# Designing a nanobody against 4a-hydroxytetrahydrobiopterin dehydratase

The surface this nanobody covers is a patch where a helix runs beside a beta strand, with nonpolar side chains between them and polar and charged groups around the rim. It belongs to the target, 4a-hydroxytetrahydrobiopterin dehydratase from Pseudomonadota. Every structure and binding outcome below is a computed estimate, and none has been measured.

Target sequence: MSFDMSDELQGWERRDKPPTLYRRFSFERYAQTRAFLDALSVLCDEFKRHPQNISFGTTYVNVTLEPADDKVFASQDETFAARISALAEQGK

Starting nanobody: QVQLVETGGGSVQAGDSLTLSCAASERISSFKVLGWYRQVPGKEREPVAALLSILRMKNYADSVEGRFTISRDNAKNTMYLRMSSLKPEDTAVYYCAAGREDSLDIIYDYWGQGTQVTVSS

Residues are numbered sequentially along each chain, without an antibody numbering scheme. The starting binder uses two loops, CDR2 and CDR3. From CDR2, Leu52, Met57 and Asn59 gather around target Phe56 on the strand, while binder Ile54 and Leu55 reach the helix around target Leu37. From CDR3, Asp102 pairs with target Arg34, and Leu104 and Ile106 add nonpolar contacts. Each trial is made from, and compared with, the best design so far.

## Trial 1: Leu52 to Pro

Problem: Would replacing Leu52 with Pro make the binder better?

Solution: Probably not; predicted binding looks worse. Binder Leu52 rests against the ring of target Phe56, and the proline variant cannot be placed reliably on the target. Proline has less reach and restricts the backbone, so it may both lose that contact and distort CDR2.

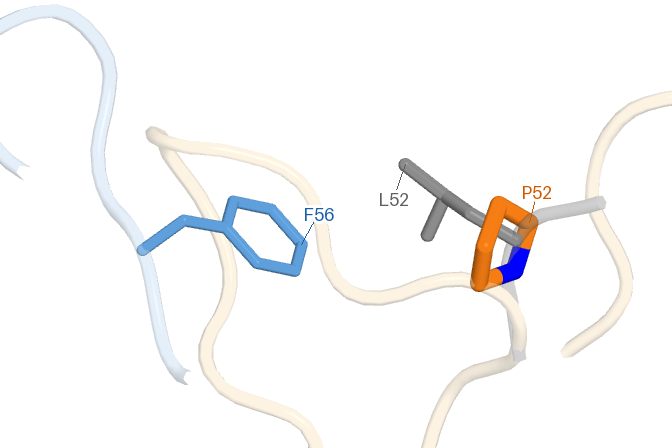
Leu52 to Pro, overlaid on the earlier pose near target Phe56, with the old side chain gray, the new one orange and the target blue. In every panel, a dashed line is a polar contact in that particular model; the text follows the consensus of the predictions, so the two can differ.

## Trial 2: Ile54 to Phe, Ser103 to Gly, Leu104 to Ile

Problem: Up, down, or flat: where does predicted binding go after these three replacements?

Solution: Down. Binder Ile54 lies against target Leu37 and Asp38, and binder Ser103 grazes target Tyr30. Binder Leu104 meets target Tyr30, Thr33, Leu37 and Phe56. The variant's pose is uncertain. Reshaping two nonpolar contacts while loosening CDR3 with glycine may spoil the fit, but no single replacement can be blamed.

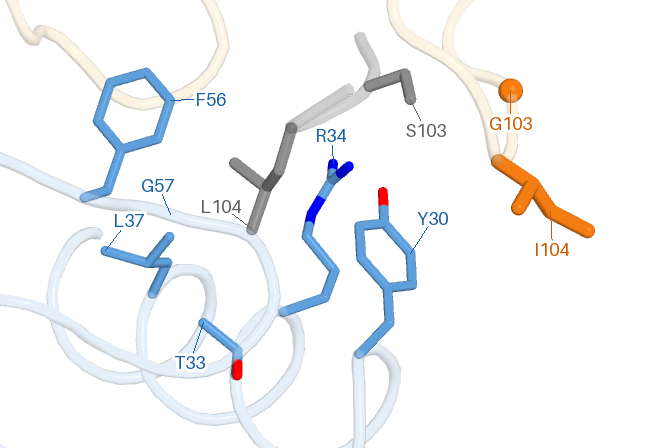
Leu104 to Ile and Ser103 to Gly, overlaid on the earlier pose near target Tyr30, Thr33, Leu37 and Phe56.

## Trial 3: Tyr108 to Phe

Problem: Hypothetically, would Tyr108 to Phe make this nanobody worse at binding the target, or better?

Solution: Neither; the prediction is about the same. This CDR3 position makes no lasting target contact with either ring, which probably explains why removing the hydroxyl matters so little. The starting nanobody remains the best design so far.

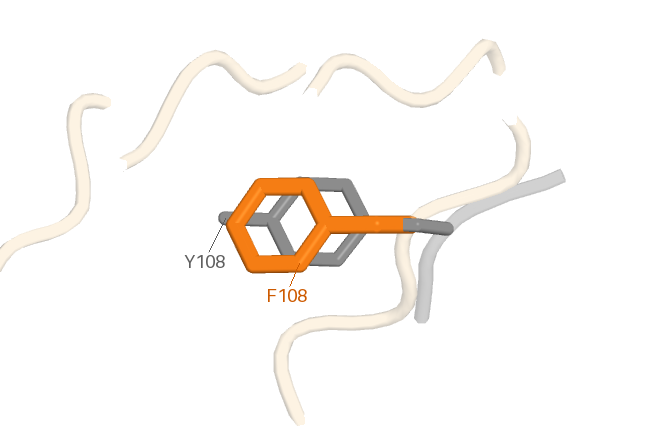
Tyr108 to Phe, with no target residue close enough to draw.

## Trial 4: Leu55 to Gly, Arg56 to Gly, Ile106 to Leu

Problem: Should these replacements go into the affinity-maturation round?

Solution: No; they are predicted to undermine binding. Binder Leu55 touches target Leu37, Leu40, Ser41, Cys44 and Ile54, binder Arg56 brushes target His50, and binder Ile106 meets target Phe56. No dependable pose emerges for the variant. Two adjacent glycines remove side chains and may leave CDR2 too flexible, though the CDR3 replacement could also contribute.

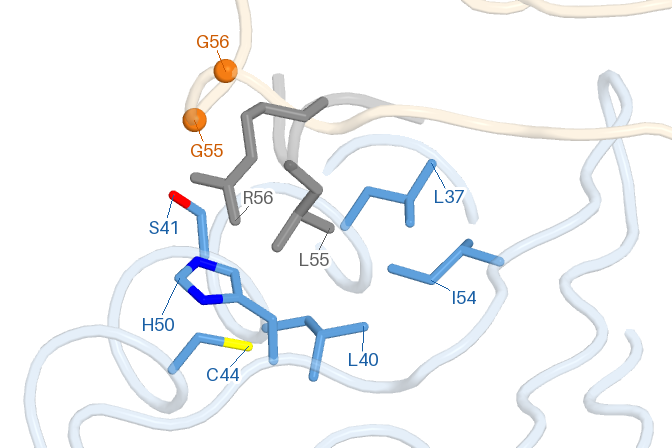
Leu55 to Gly and Arg56 to Gly near target Leu37, Ser41, Cys44, His50 and Ile54.

## Trial 5: Leu52 to Arg

Problem: Would Leu52 to Arg improve the binder?

Solution: Probably not; modelled binding is worse. A long, charged side chain replaces the leucine beside target Phe56, and the binder's placement becomes uncertain. A plausible reading is that arginine's charge is costly to bury in this nonpolar spot.

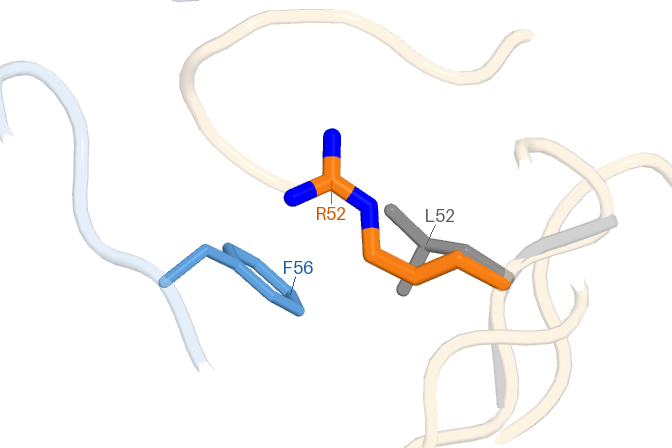
Leu52 to Arg, overlaid on the earlier pose beside target Phe56.

## Trial 6: Leu52 to Asn, Leu55 to His, Leu104 to Ile

Problem: Is expected binding up, down, or flat after these replacements?

Solution: Down. Between them, the three binder leucines cover target Phe56, Leu37 and their neighbors, and the variant has no trustworthy pose. Making two of them polar may weaken the nonpolar packing. Leu104 to Ile again comes with other replacements, so its own effect is unknown.

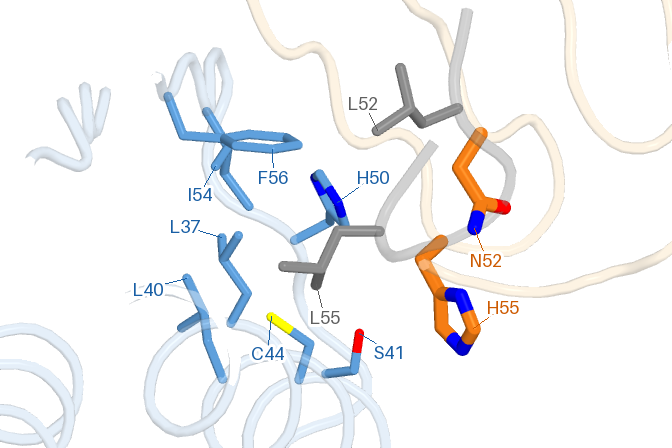
Leu55 to His and Leu52 to Asn near target Leu37, Cys44, His50, Ile54 and Phe56.

## Trial 7: Leu55 to Ile, Ser103 to Ala, Leu104 to Phe

Problem: Would this combination be expected to make binding worse or better?

Solution: Worse. Binder Leu55 and Leu104 both lean on the target helix, with binder Ser103 just reaching target Tyr30. All three new side chains are nonpolar, yet the variant cannot be positioned with confidence. Shape may be the difficulty, since isoleucine branches closer to the backbone than leucine and phenylalanine is bulkier.

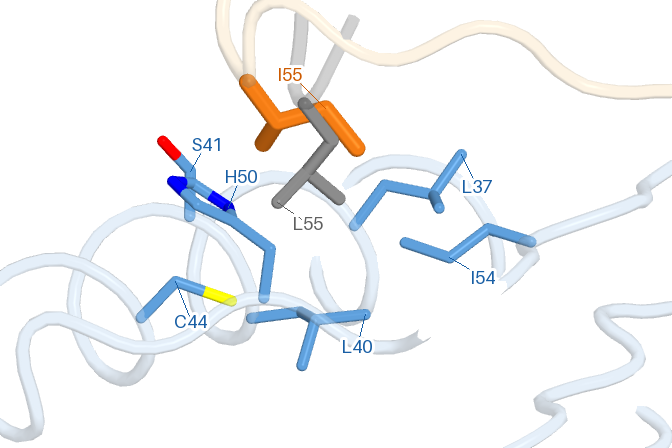
Leu55 to Ile near target Leu37, Leu40, Ser41, Cys44, His50 and Ile54.

## Trial 8: Asp102 to Glu

Problem: Does Asp102 to Glu belong in the affinity-maturation round?

Solution: Yes; it is predicted to boost binding greatly, and it is carried forward. Binder Asp102 forms a salt bridge and a backbone hydrogen bond with target Arg34, whereas the longer Glu102 holds no steady contact.

The pose also shifts. Binder Lys58 gains a contact with target Ser55 and a backbone-to-backbone hydrogen bond with target Phe56. Binder Leu55 trades packing against target Leu37 for His50, and binder Leu104 leaves target Tyr30. The benefit may come from the new backbone pairing, though the contacts do not show how glutamate brings it about.

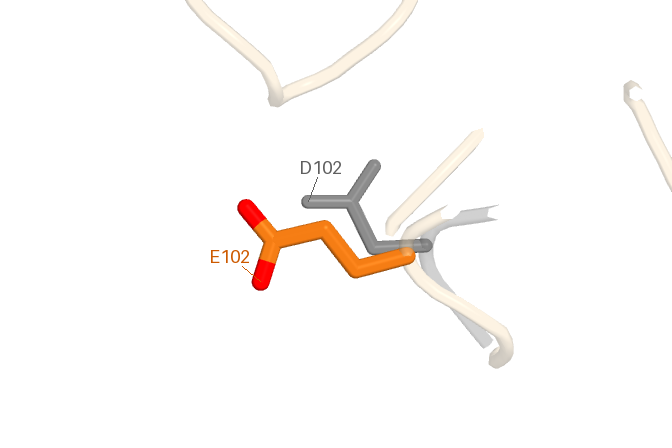
Asp102 to Glu, with the old binder overlaid on the new pose and no target residue close enough to draw.

## Trial 9: Leu55 to Ala

Problem: Would Leu55 to Ala make the binder better?

Solution: Probably, yes; predicted binding improves, and Ala55 is kept. Binder Leu55 presses against target Ser41, Cys44, His50 and Ile54, while alanine only skims target Ser41, His50 and Ile54. Less contact is no obvious reason for a gain. Perhaps a small side chain lets CDR2 settle more comfortably in the shifted pose.

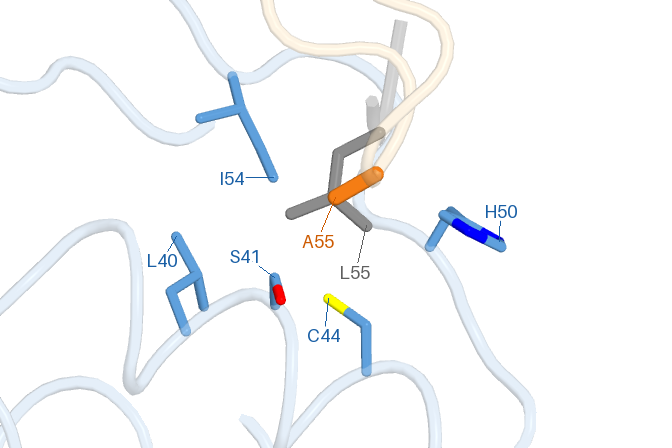
Leu55 to Ala near target Leu40, Ser41, Cys44, His50 and Ile54.

## Trial 10: Leu52 to Phe

Problem: Up, down, or flat: what is predicted for binding after Leu52 to Phe?

Solution: Down, by a large margin. Binder Leu52 still touches target Phe56, and with phenylalanine no reliable pose is found. Two aromatic rings can pack well, but this design may lack room for the larger side chain.

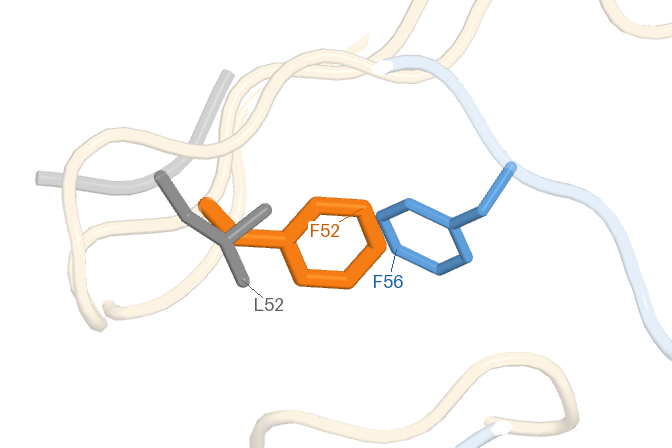
Leu52 to Phe beside target Phe56.

## Trial 11: Arg56 to His, Lys58 to Gly

Problem: Hypothetically, would this pair leave the nanobody worse or better at binding?

Solution: Far worse, by prediction. Binder Arg56 rests on target His50. Binder Lys58 lies against target Ser55, and its backbone hydrogen-bonds to those of target Ile54 and Phe56. The variant's position is unresolved. Glycine can make the same backbone bonds, but its flexibility may destabilize the pairing; the histidine's share cannot be separated.

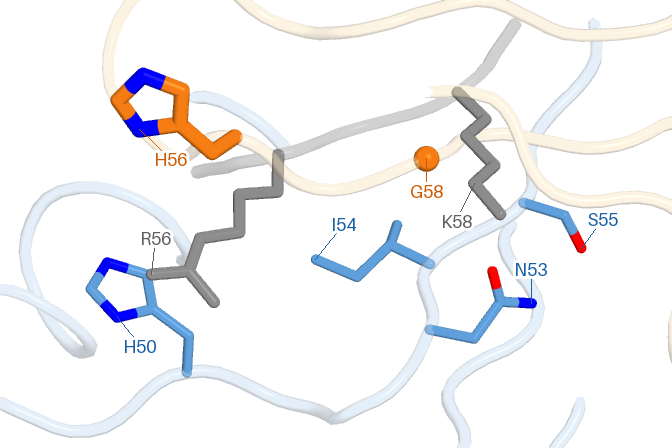
Lys58 to Gly and Arg56 to His near target His50, Asn53, Ile54 and Ser55.

## Trial 12: Leu52 to Gln, Asn59 to Asp, Ile106 to Val

Problem: Should affinity maturation take up these three replacements?

Solution: No; they seem to undermine modelled binding severely. All three original residues touch target Phe56, Ile106 only lightly, and binder Asn59 also hydrogen-bonds to its backbone. The variant yields no convincing pose. Added polarity and charge, with less nonpolar surface, probably suit this ring poorly.

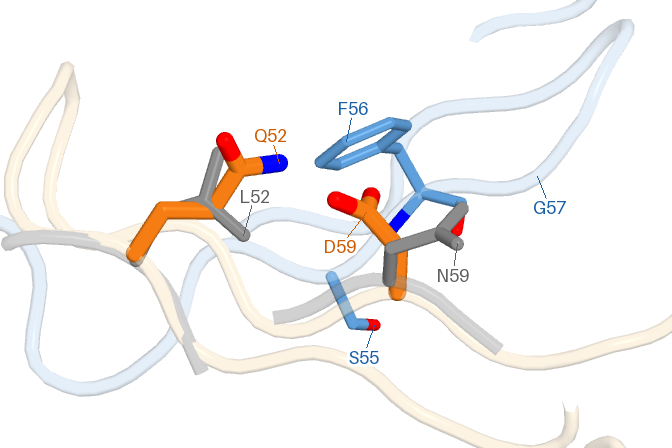
Asn59 to Asp and Leu52 to Gln, overlaid on the earlier pose near target Ser55, Phe56 and Gly57.

## Trial 13: Arg56 to Phe, Asn59 to Arg, Glu102 to Asp

Problem: Would these replacements together make a better binder?

Solution: Probably, yes; computed binding improves, and all three are carried forward. Binder Phe56 takes over the contact with target His50. Binder Arg59 gives up asparagine's hydrogen bond but reaches target Tyr30 as well as Phe56, and binder Met57 gains a contact with target Leu40. The restored Asp102 does not recover its salt bridge. Phenylalanine and arginine both offer flat groups that suit aromatic neighbors, which may explain the gain, although no replacement is tested alone.

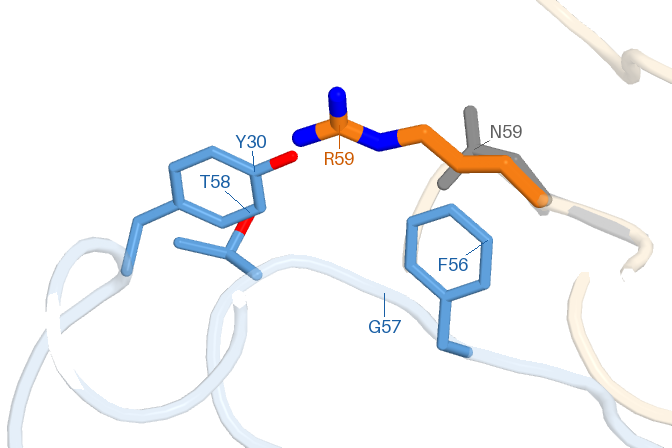
Asn59 to Arg near target Tyr30, Phe56, Gly57 and Thr58.

## Trial 14: Ala55 to Asp, Phe56 to Trp

Problem: Does predicted binding go up, go down, or stay flat after this pair?

Solution: It goes sharply down. Binder Ala55 sits lightly against target Cys44, His50 and Ile54, and binder Phe56 leans on target His50. The variant cannot be placed with any certainty. Aspartate may bring charge into a partly nonpolar space, tryptophan may be too large, or both.

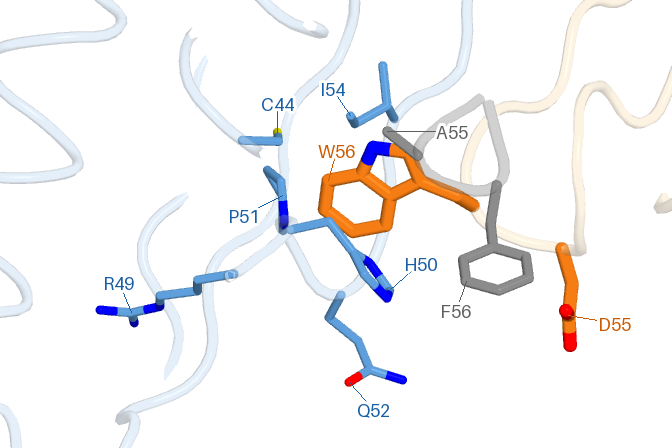
Phe56 to Trp and Ala55 to Asp, overlaid on the earlier pose near target Cys44, His50 and Ile54.

## Trial 15: Leu52 to Phe, Glu101 to Lys

Problem: In principle, would these two replacements make binding worse or better?

Solution: Better, by prediction, and both join the best design so far. Binder Leu52 has by now lost steady contact with the target, and phenylalanine reaches target Phe56 again. Position 101 in CDR3 makes no lasting contact before or after, and binder Leu104 loses a contact with target Asp38.

Leu52 to Phe alone fares far worse in trial 10. The intervening replacements may have made room for the ring, or the charge reversal at 101 may help indirectly. A replacement has to be judged with the sequence around it.

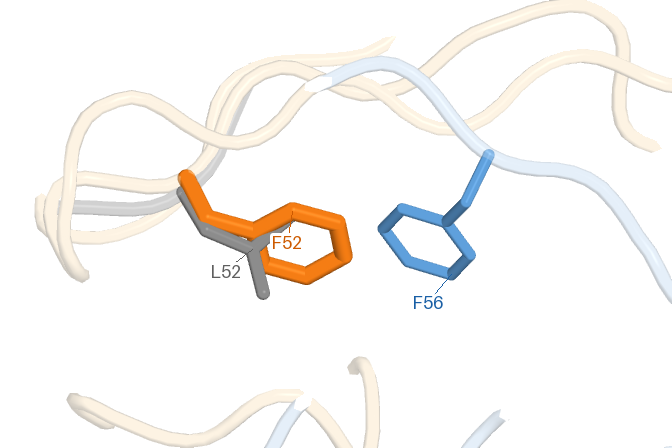
Leu52 to Phe next to target Phe56.

## Trial 16: Met57 to Gln, Asp105 to Asn

Problem: Should this pair go into the affinity-maturation round?

Solution: No; it is expected to weaken binding greatly. Binder Met57 spans helix and strand, touching target Leu37, Ser41, Ile54 and Phe56, while Asp105 in CDR3 forms a salt bridge with target Arg34. The variant has no credible pose. Although sizes change little, one replacement makes a nonpolar contact polar and the other removes a charge; either could explain the loss.

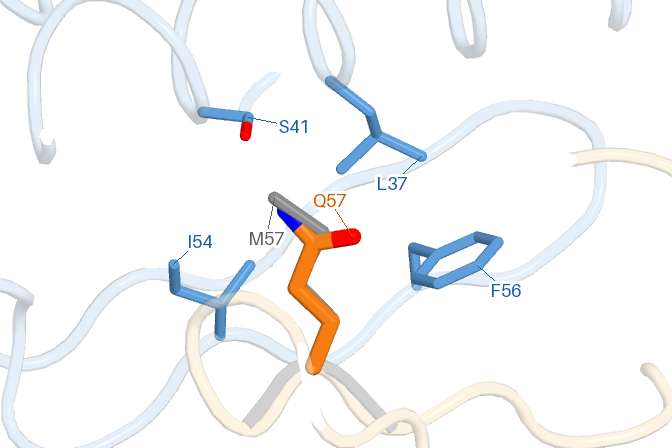
Met57 to Gln, overlaid on the earlier pose near target Leu37, Ser41, Ile54 and Phe56.

## Trial 17: Phe52 to Trp, Ala55 to Lys

Problem: Would these two replacements improve the binder?

Solution: Probably not; predicted binding looks far worse. Binder Trp52 keeps the contact with target Phe56, and Lys55 replaces alanine's light touches with a hydrogen bond to target Ser41 and packing against target His50. However, the pose shifts, and binder Phe56, Met57 and Lys58 lose contact with target His50, Ser41 and Ser55, respectively. The added bulk may push CDR2 out of place.

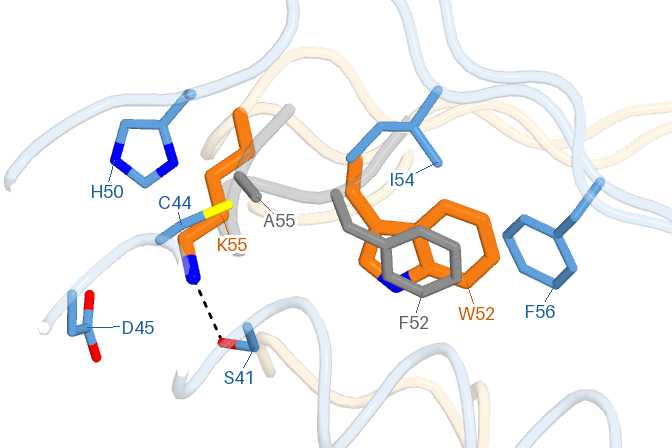
Ala55 to Lys and Phe52 to Trp near target Ser41, Cys44, His50, Ile54 and Phe56.

## Trial 18: Ala55 to Leu, Arg59 to Asn

Problem: Up, down, or flat: how does modelled binding respond to restoring these two starting residues?

Solution: Far down. Binder Leu55 packs against target Ser41, Cys44, His50 and Ile54. Binder Asn59 regains its hydrogen bond to the backbone of target Phe56 but lacks arginine's contact with target Tyr30. Binder Lys58 adds a hydrogen bond to target Asn53, yet binder Phe56 and Met57 lose target His50 and Ser41. Those two losses also occur in trial 17, suggesting that a large residue at 55 displaces its neighbors, though neither trial isolates it.

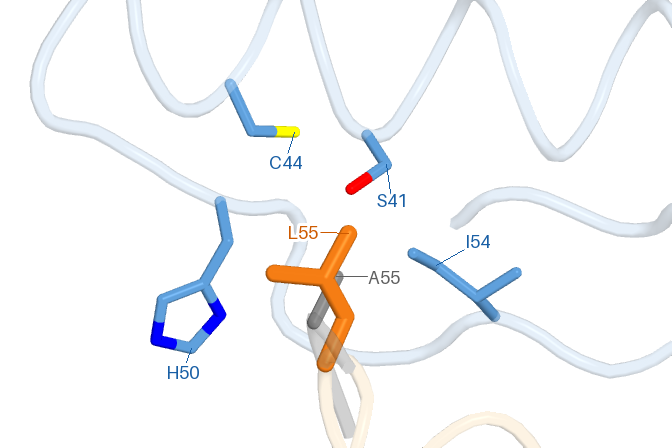
Ala55 to Leu near target Ser41, Cys44, His50 and Ile54.

## Trial 19: Lys58 to Val

Problem: Hypothetically, would Lys58 to Val make this nanobody worse at binding, or better?

Solution: Much worse, by prediction. Valine keeps lysine's backbone bonds with target Ile54 and Phe56 and its contact with target Ser55. Binder Phe56 and Tyr60 even gain backbone hydrogen bonds, to target Ile54 and Tyr60, respectively. But binder Met57 loses target Leu37 and Ser41, and binder Tyr60 loses target Ser55. Valine favors strand conformations and may draw CDR2 toward the target strand at the expense of the helix.

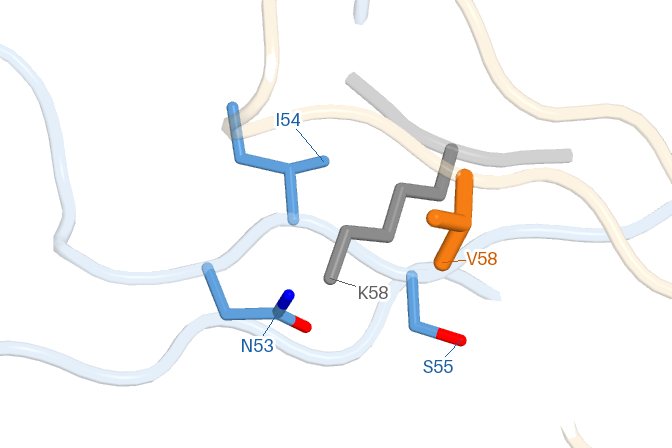
Lys58 to Val near target Asn53, Ile54 and Ser55.

## The resulting design

The best design overall comes from trial 15 and is predicted to bind far better than the start, with a confidently modelled interface. It carries Leu52 to Phe, Leu55 to Ala, Arg56 to Phe, Asn59 to Arg and Glu101 to Lys; position 102 is back to Asp.

Final sequence: QVQLVETGGGSVQAGDSLTLSCAASERISSFKVLGWYRQVPGKEREPVAALFSIAFMKRYADSVEGRFTISRDNAKNTMYLRMSSLKPEDTAVYYCAAGRKDSLDIIYDYWGQGTQVTVSS

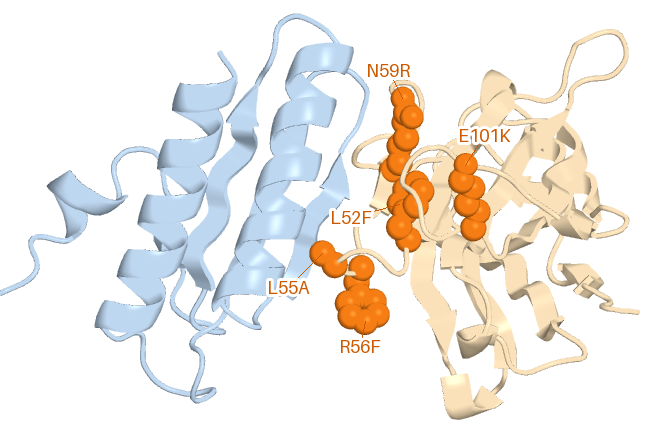
The whole final complex, with the target pale blue, the binder pale orange and side chains that differ from the start as orange spheres.

## What this target wants from a binder

The predictions favor a binder that pairs its backbone with the target strand while staying in touch with the helix. Binder Lys58 and framework Tyr60 supply the pairing, and the flexible, nonpolar Met57 bridges to target Leu37 and Ser41. Flat side chains suit the target's rings: binder Phe52 against target Phe56, at least in the final sequence, binder Arg59 against target Tyr30 and Phe56, and binder Phe56 against target His50. Binder Leu104 covers target Arg34 and Leu37, while the acidic Asp105 and framework Glu65 form salt bridges with target Arg34 and Arg24, respectively.

Single replacements favor alanine over leucine at binder position 55 and lysine over valine at 58, and argue against proline or arginine at 52. Less directly, the combined trials argue against glycines in CDR2, bulk or charge at 55, polar residues at 52 or 57, tryptophan at 52 or 56, and removing the charge at 105. The predictions also disfavor new contacts that come at the cost of a neighbor's packing.